Side-chain replacements in a minibinder against RNA polymerase subunit sigma-24

A tyrosine, offering both an aromatic ring and a hydroxyl group, lies among the leucines and arginines of a largely helical site on RNA polymerase subunit sigma-24 from Capsulimonas.

Target sequence, possibly a single domain: MRRVAGGDASSFERLVKAHQQRLGRAAFAILGDRCAAQDAVQETMIRVWRNRAGYRRQSSLAVYLHKILRNICIDILRERSSKPAVAWDVEAVGEIPVAGGAAACELREALAWGLAQLPEEQRTIVALSEYEGFTYQEIAEIVGCPYGTVASRKYAAMDALRRSLRQWLNGEE

Starting binder, 67 residues: MERLERIVKEAREVAREVAREIARRRDDDDDDDDDDRADLERRLIFLLLDLMLMIDILEDIIEEQRA

The two are predicted to dock like this:
Amino acid sequence: MRRVAGGDASSFERLVKAHQQRLGRAAFAILGDRCAAQDAVQETMIRVWRNRAGYRRQSSLAVYLHKILRNICIDILRERSSKPAVAWDVEAVGEIPVAGGAAACELREALAWGLAQLPEEQRTIVALSEYEGFTYQEIAEIVGCPYGTVASRKYAAMDALRRSLRQWLNGEE
Amino acid sequence: MERLERIVKEAREVAREVAREIARRRDDDDDDDDDDRADLERRLIFLLLDLMLMIDILEDIIEEQRA
């Protein structure tokens, strides 16, 4: 029995730990900063625990958690004076014997720059669809907009990312 | 066009190697107590997902240029 709304702290901790990495990936994609992403995940866990009696089974737990996470990430972004920076992890690349070609590094930086240029709504939809594997229906629930808006925002986001990477490719002349 | 196809091929090879490394780390019981290793696995997973997104975008660009 995994109904967290009943206040079972031990079951709650196991359930949230199962989702913790997914929440961290989504937060990092939105915020571009590992420390801010960890803070957002911690705040998500706190808010879910405080409101556990109010949880209803309108949607999956993953969707519910990501709704709260997104709201926290939006608040963080509103407090910033600059656009998020999405940075590749040099230390992780160093653990792979064949990874780390110069062109691959530049391409990853171009993707991070392109993601940082997107409006938050589009960046969130890319992260939820491409990194977390949510369906457009699930994303619509997470972001609170119609399904058709999710589809059009995803199309616009991918189109913008293609332009950013094409610009990088042409700039190498 | 050949440059872009070469870049995609290289990105796929990097992605396959990252995936192999993630799999090796999950099979290794000795790294459960190390926060640095758990944090590194998380970062490797995110790197893989970034590589997969890049490959998808570049393949779309290649298809546009062939059309």

All complexes are computed models, and all binding outcomes are predicted rather than measured. The binder meets the target mainly through its second helix. Replacements are always in the binder, and their contact partners are in the target.

The first variant combines E17R, L49F and E64R. Binder Glu17 touches target Val98, Leu49 touches Arg25 and Tyr131, and Glu64 forms salt bridges with Arg162 and Arg166. Predicted binding is reduced. No reliable pose emerges, but Arg64 would plausibly repel those two arginines.

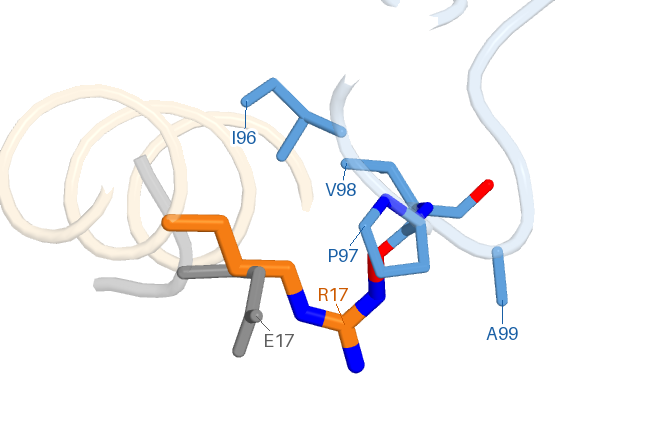
E17R near target Ile96 to Ala99, with the old side chain gray, the new one orange and target residues blue. The close-ups each come from a single predicted structure, whose polar contacts are dashed; some don't hold up in repeat predictions, and the text doesn't count them.

Next come L4F, D50N and I61S. Binder Leu4 touches Leu169, Asp50 touches Leu111 and hydrogen-bonds to Tyr131, and Ile61 rests against Arg162 and Arg166. Predicted affinity is much lower. The binder cannot be placed with confidence, leaving the cause unresolved.

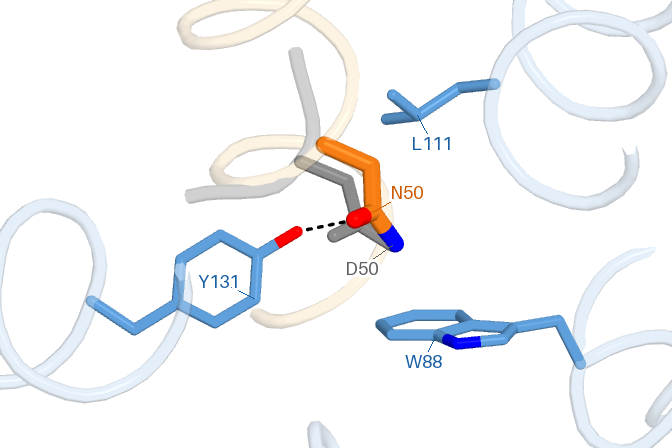
D50N with target Trp88, Leu111 and Tyr131.

V18E, F46L and L49P replace a valine grazing target Ile96, a phenylalanine against Arg25, Phe28 and Tyr131, and a leucine against Arg25 and Tyr131. The modelled interaction gets much weaker. Its geometry is uncertain, though proline may disrupt the second helix.

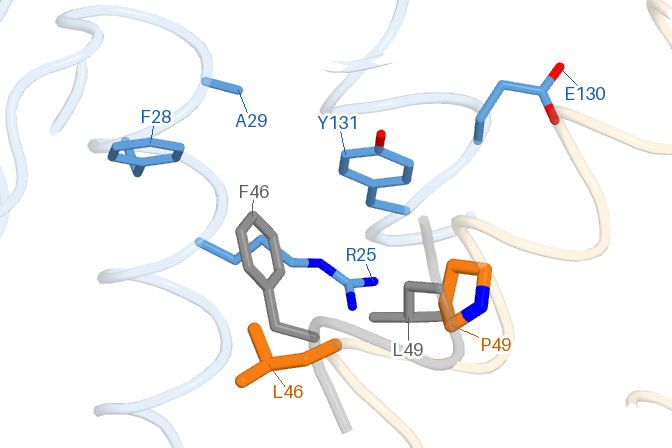
F46L and L49P with target Arg25, Phe28 and Tyr131.

R42F alone replaces a second-helix arginine that has no steady target contact. Predicted binding is greatly improved, and this becomes the best design so far. Phe42 lies against target Gly24, Arg25, Phe28 and Arg34, while binder Asp39 gains a salt bridge to Arg34, although some contacts elsewhere are lost. The ring probably covers available surface while removing a positive charge from an arginine-rich patch.

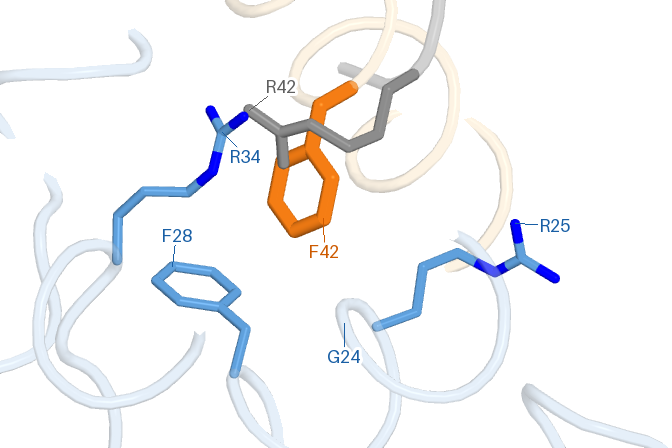
R42F with target Gly24, Arg25, Phe28 and Arg34.

F46T, L47I and D50E are tried on that design. Binder Phe46 touches Arg25, Phe28, Ala29 and Tyr131; Leu47 touches Ile96 and Arg108; Asp50 pairs with Arg108 and hydrogen-bonds to Tyr131. Predicted affinity is lower. Thr46 reaches only Phe28, Ile47 only Arg108, and Glu50 keeps the salt bridge but loses the hydrogen bond. Losing hold of Tyr131 may contribute.

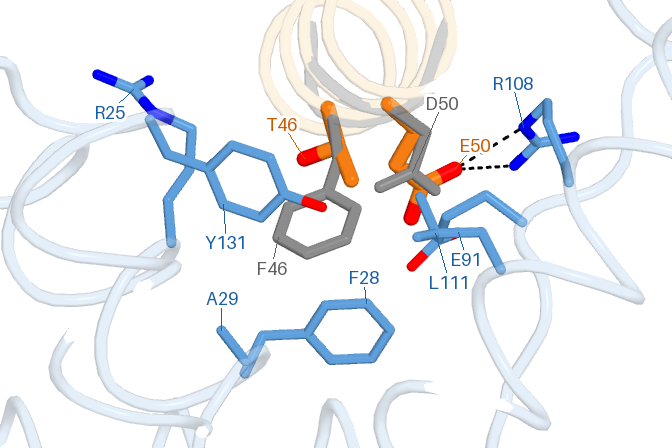
F46T and D50E with target Phe28, Arg108 and Tyr131.

Another variant carries V14I, R25L and M54Y. Binder Val14 touches Gly100, the binder's own Arg25 has no steady partner, and Met54 touches Leu107 and Arg108. This is expected to be a much weaker binder. No dependable pose results; tyrosine may be too bulky at position 54.

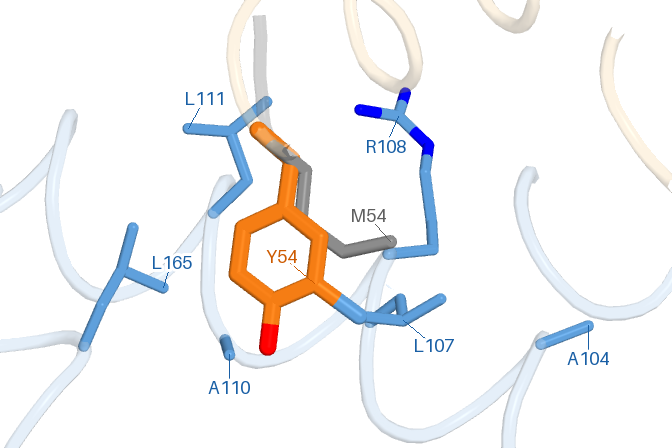
M54Y with target Leu107, Arg108 and Leu111.

R43Q, M54I and D56K replace an arginine grazing target Ala92, the same methionine, and an aspartate near the like-charged Glu130. The modelled interaction gets stronger, and all three are carried forward. Lys56 forms a salt bridge with Glu130, despite nearby target Lys154; Ile54 adds contact with Leu111; Gln43 only brushes Arg34. Charge pairing and hydrophobic fit are both plausible contributors.

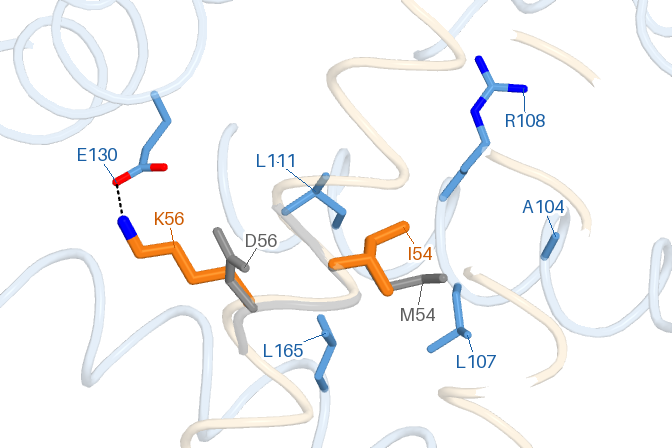
M54I and D56K with target Leu107, Leu111 and Glu130.

A38K, F46Y and D50Q alter an alanine without steady contacts, the ring between target Phe28 and Tyr131, and the aspartate linking Arg108 and Tyr131. Predicted binding is essentially unchanged, and they are not kept. Tyr46 retains the ring's partners, Gln50 hydrogen-bonds to Arg108, and Lys38 approaches the like-charged target Lys17. A neutral polar group at position 50 seems tolerable in this combination.

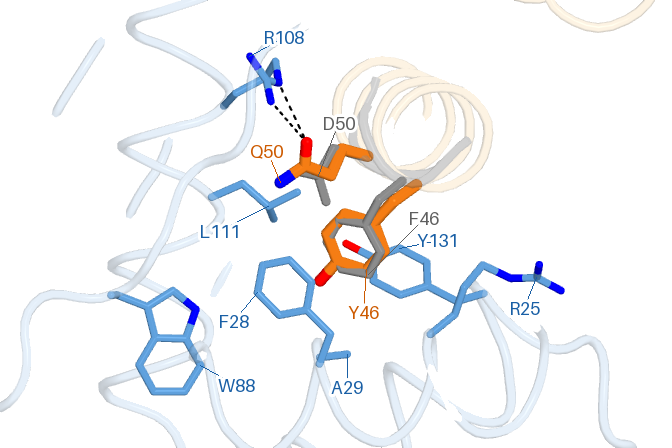
F46Y and D50Q with target Phe28, Arg108 and Tyr131.

R3Y, F46W and D50V change the same ring and aspartate, plus an arginine hydrogen-bonded to the backbone of target Leu169. Predicted affinity is much lower. Tyr3 touches Glu172, Trp46 exchanges Arg25 for Trp88, and Val50 makes no polar bonds with Arg108 or Tyr131. Unsatisfied polar groups or an oversized ring could be responsible.

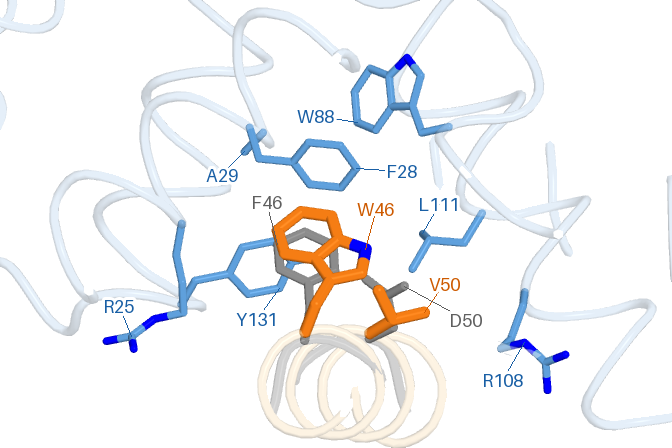
F46W and D50V with target Trp88, Arg108 and Tyr131.

L47T replaces a leucine resting against target Arg108. Predicted affinity stays about level, so the best design so far stands. Thr47 keeps that contact and adds a hydrogen bond to Arg108, perhaps offsetting its smaller hydrophobic surface.

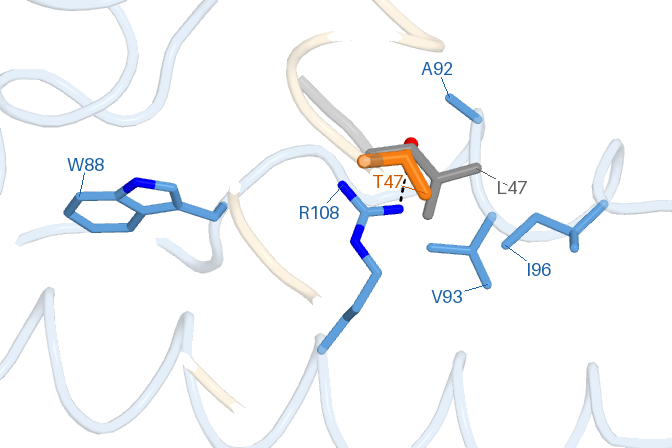
L47T with target Ile96 and Arg108.

F46P, L47S and D50Y together replace side chains that engage target Phe28, Arg108 and Tyr131. Predicted binding is sharply reduced. Pro46 retains only Phe28, Ser47 makes glancing contacts, and Tyr50 reaches Ala112 and Leu115 but loses the aspartate's polar bonds. Helix distortion and lost interactions probably outweigh the added surface.

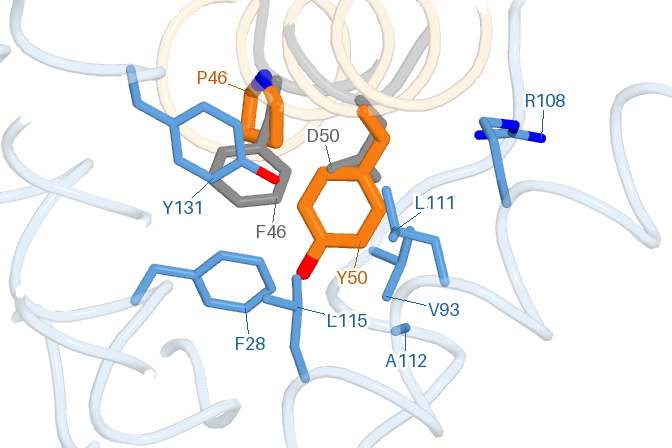
D50Y and F46P with target Phe28, Arg108, Leu115 and Tyr131.

V14W, F46N and I57Y follow. Binder Val14 grazes Val98 and Ala99, Phe46 spans Arg25, Phe28, Ala29 and Tyr131, and Ile57 touches Leu161, Arg162 and Leu165. The modelled interaction gets far weaker. Trp14 and Tyr57 both gain contacts, whereas Asn46 keeps only Arg25. Loss of the ring is a likely cause, though crowding by the larger residues is also possible.

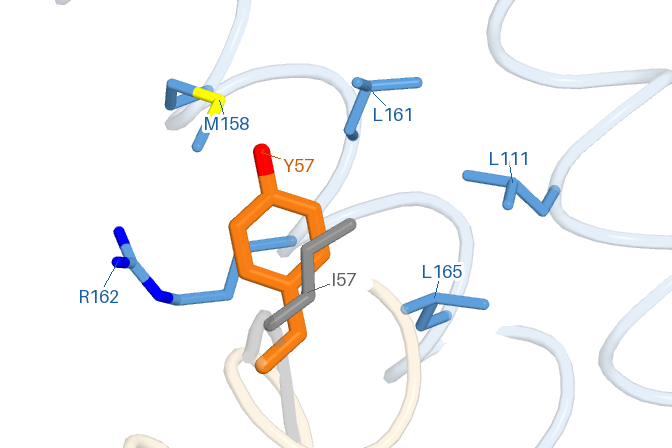
I57Y with target Met158, Leu161, Arg162 and Leu165.

F46Y alone adds a hydroxyl to the ring between target Phe28 and Tyr131. Predicted binding is about unchanged, and Phe46 stays. Tyr46 preserves the packing and hydrogen-bonds to the Ala29 backbone, suggesting that the ring matters more than the added bond.

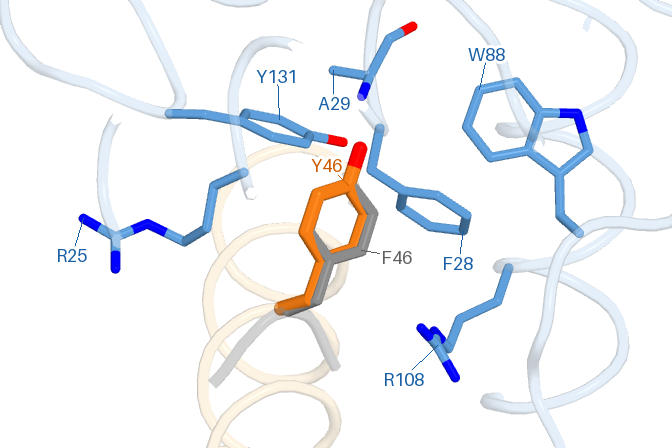
F46Y with target Arg25, Phe28, Ala29 and Tyr131.

V8I, D39E and L47T replace a valine without steady target contact, an aspartate now barely reaching Arg34, and the leucine against Arg108. Predicted affinity is higher, making this the best design so far. Glu39 forms a salt bridge with Arg34, Thr47 touches Ile96 and hydrogen-bonds to Arg108, and Ile8 has no steady partner. Since L47T alone is neutral, glutamate's longer reach is an attractive explanation, but it is not isolated.

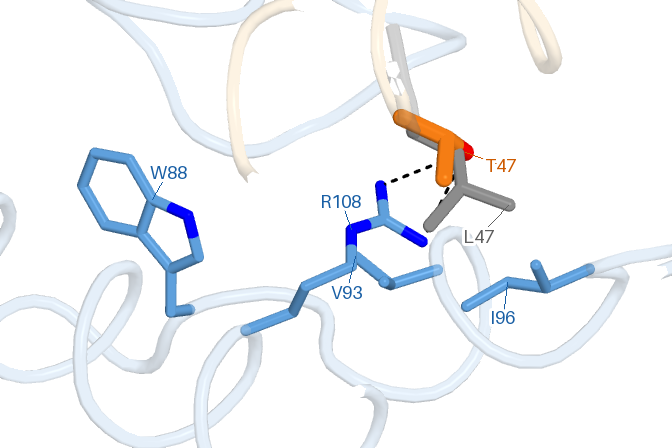
L47T with target Trp88, Val93, Ile96 and Arg108.

D60E lengthens an acid already paired with target Arg162. The modelled interaction is about as strong as before, and Asp60 is retained. Glu60 keeps the salt bridge and adds packing, while binder Leu58 loses Leu107. Either acid appears adequate.

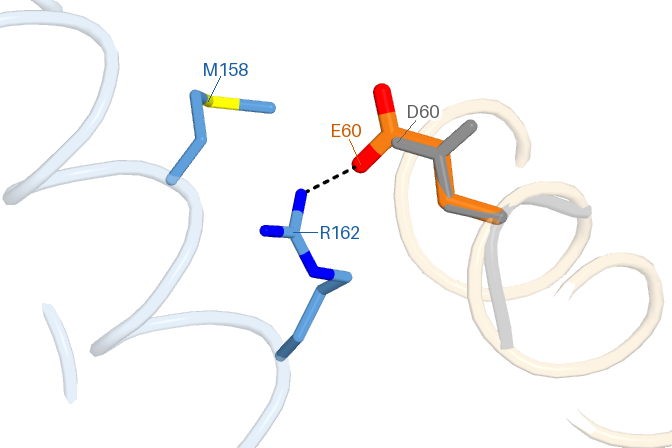
D60E with target Met158 and Arg162.

E39L, L49A and E64K affect the salt bridge to target Arg34, a contact with Tyr131, and the bridges to Arg162 and Arg166. A weaker binder is expected. Leu39 has no steady partner, Ala49 still touches Tyr131, and Lys64 sits beside the like-charged Arg162; binder Phe42 and Phe46 also lose contacts. Broken charge pairs probably contribute.

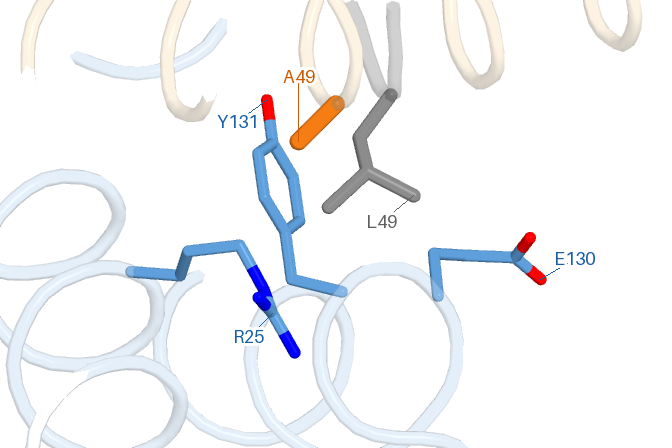
L49A with target Arg25, Glu130 and Tyr131.

I7V, V14A and E17R lie in the first helix. Binder Ile7 grazes Leu107, Trp168 and Leu169, Val14 touches Val98 and Ala104, and Glu17 has no steady partner. Predicted binding is essentially unchanged, and none is kept. Val7 rests against Leu107 and Trp168, Ala14 makes only faint contacts, and Arg17 hydrogen-bonds to the Val98 and Ala99 backbone. Gains and losses may cancel.

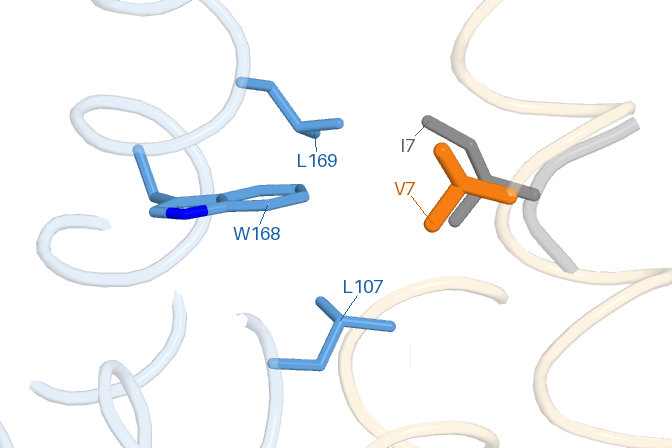
I7V with target Leu107, Trp168 and Leu169.

The best design overall carries V8I, D39E, R42F, R43Q, L47T, M54I and D56K. Its interface is confidently modelled, and its predicted binding is greatly improved over the start.

Final sequence: MERLERIIKEAREVAREVAREIARRRDDDDDDDDDDRAELEFQLIFTLLDLMLIIKILEDIIEEQRA

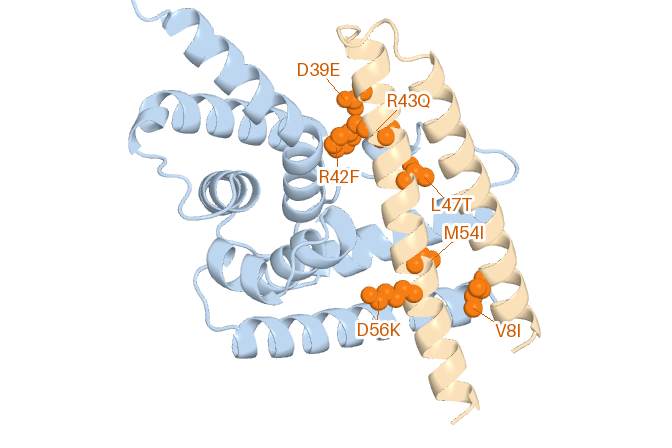
The final complex, with the target pale blue, the binder pale orange and side chains that differ from the start as orange spheres.

The predictions favor a second helix with aromatic rings at binder positions 42 and 46, against target Arg25 and Phe28. Phe42 is the only gain traced to a single replacement, and position 46, which also meets Tyr131, accepts phenylalanine or tyrosine. Facing target Arg108, position 47 takes leucine or threonine, and position 50 suits aspartate, with glutamine apparently tolerated. Aliphatic residues at binder positions 53, 54, 57, 58 and 61 cover the surface around target Leu107, Leu111, Leu165 and Leu169. Complementary charges complete the favored pattern: glutamate at 39 for target Arg34, lysine at 56 for Glu130, and acids at 60 and 64 for the Arg162 and Arg166 patch. On evidence from combined replacements, the predictions disfavor proline in this helix, nonaromatic residues or tryptophan at 46, valine or tyrosine at 50, tyrosine at 54 or 57, and positive charge at 64.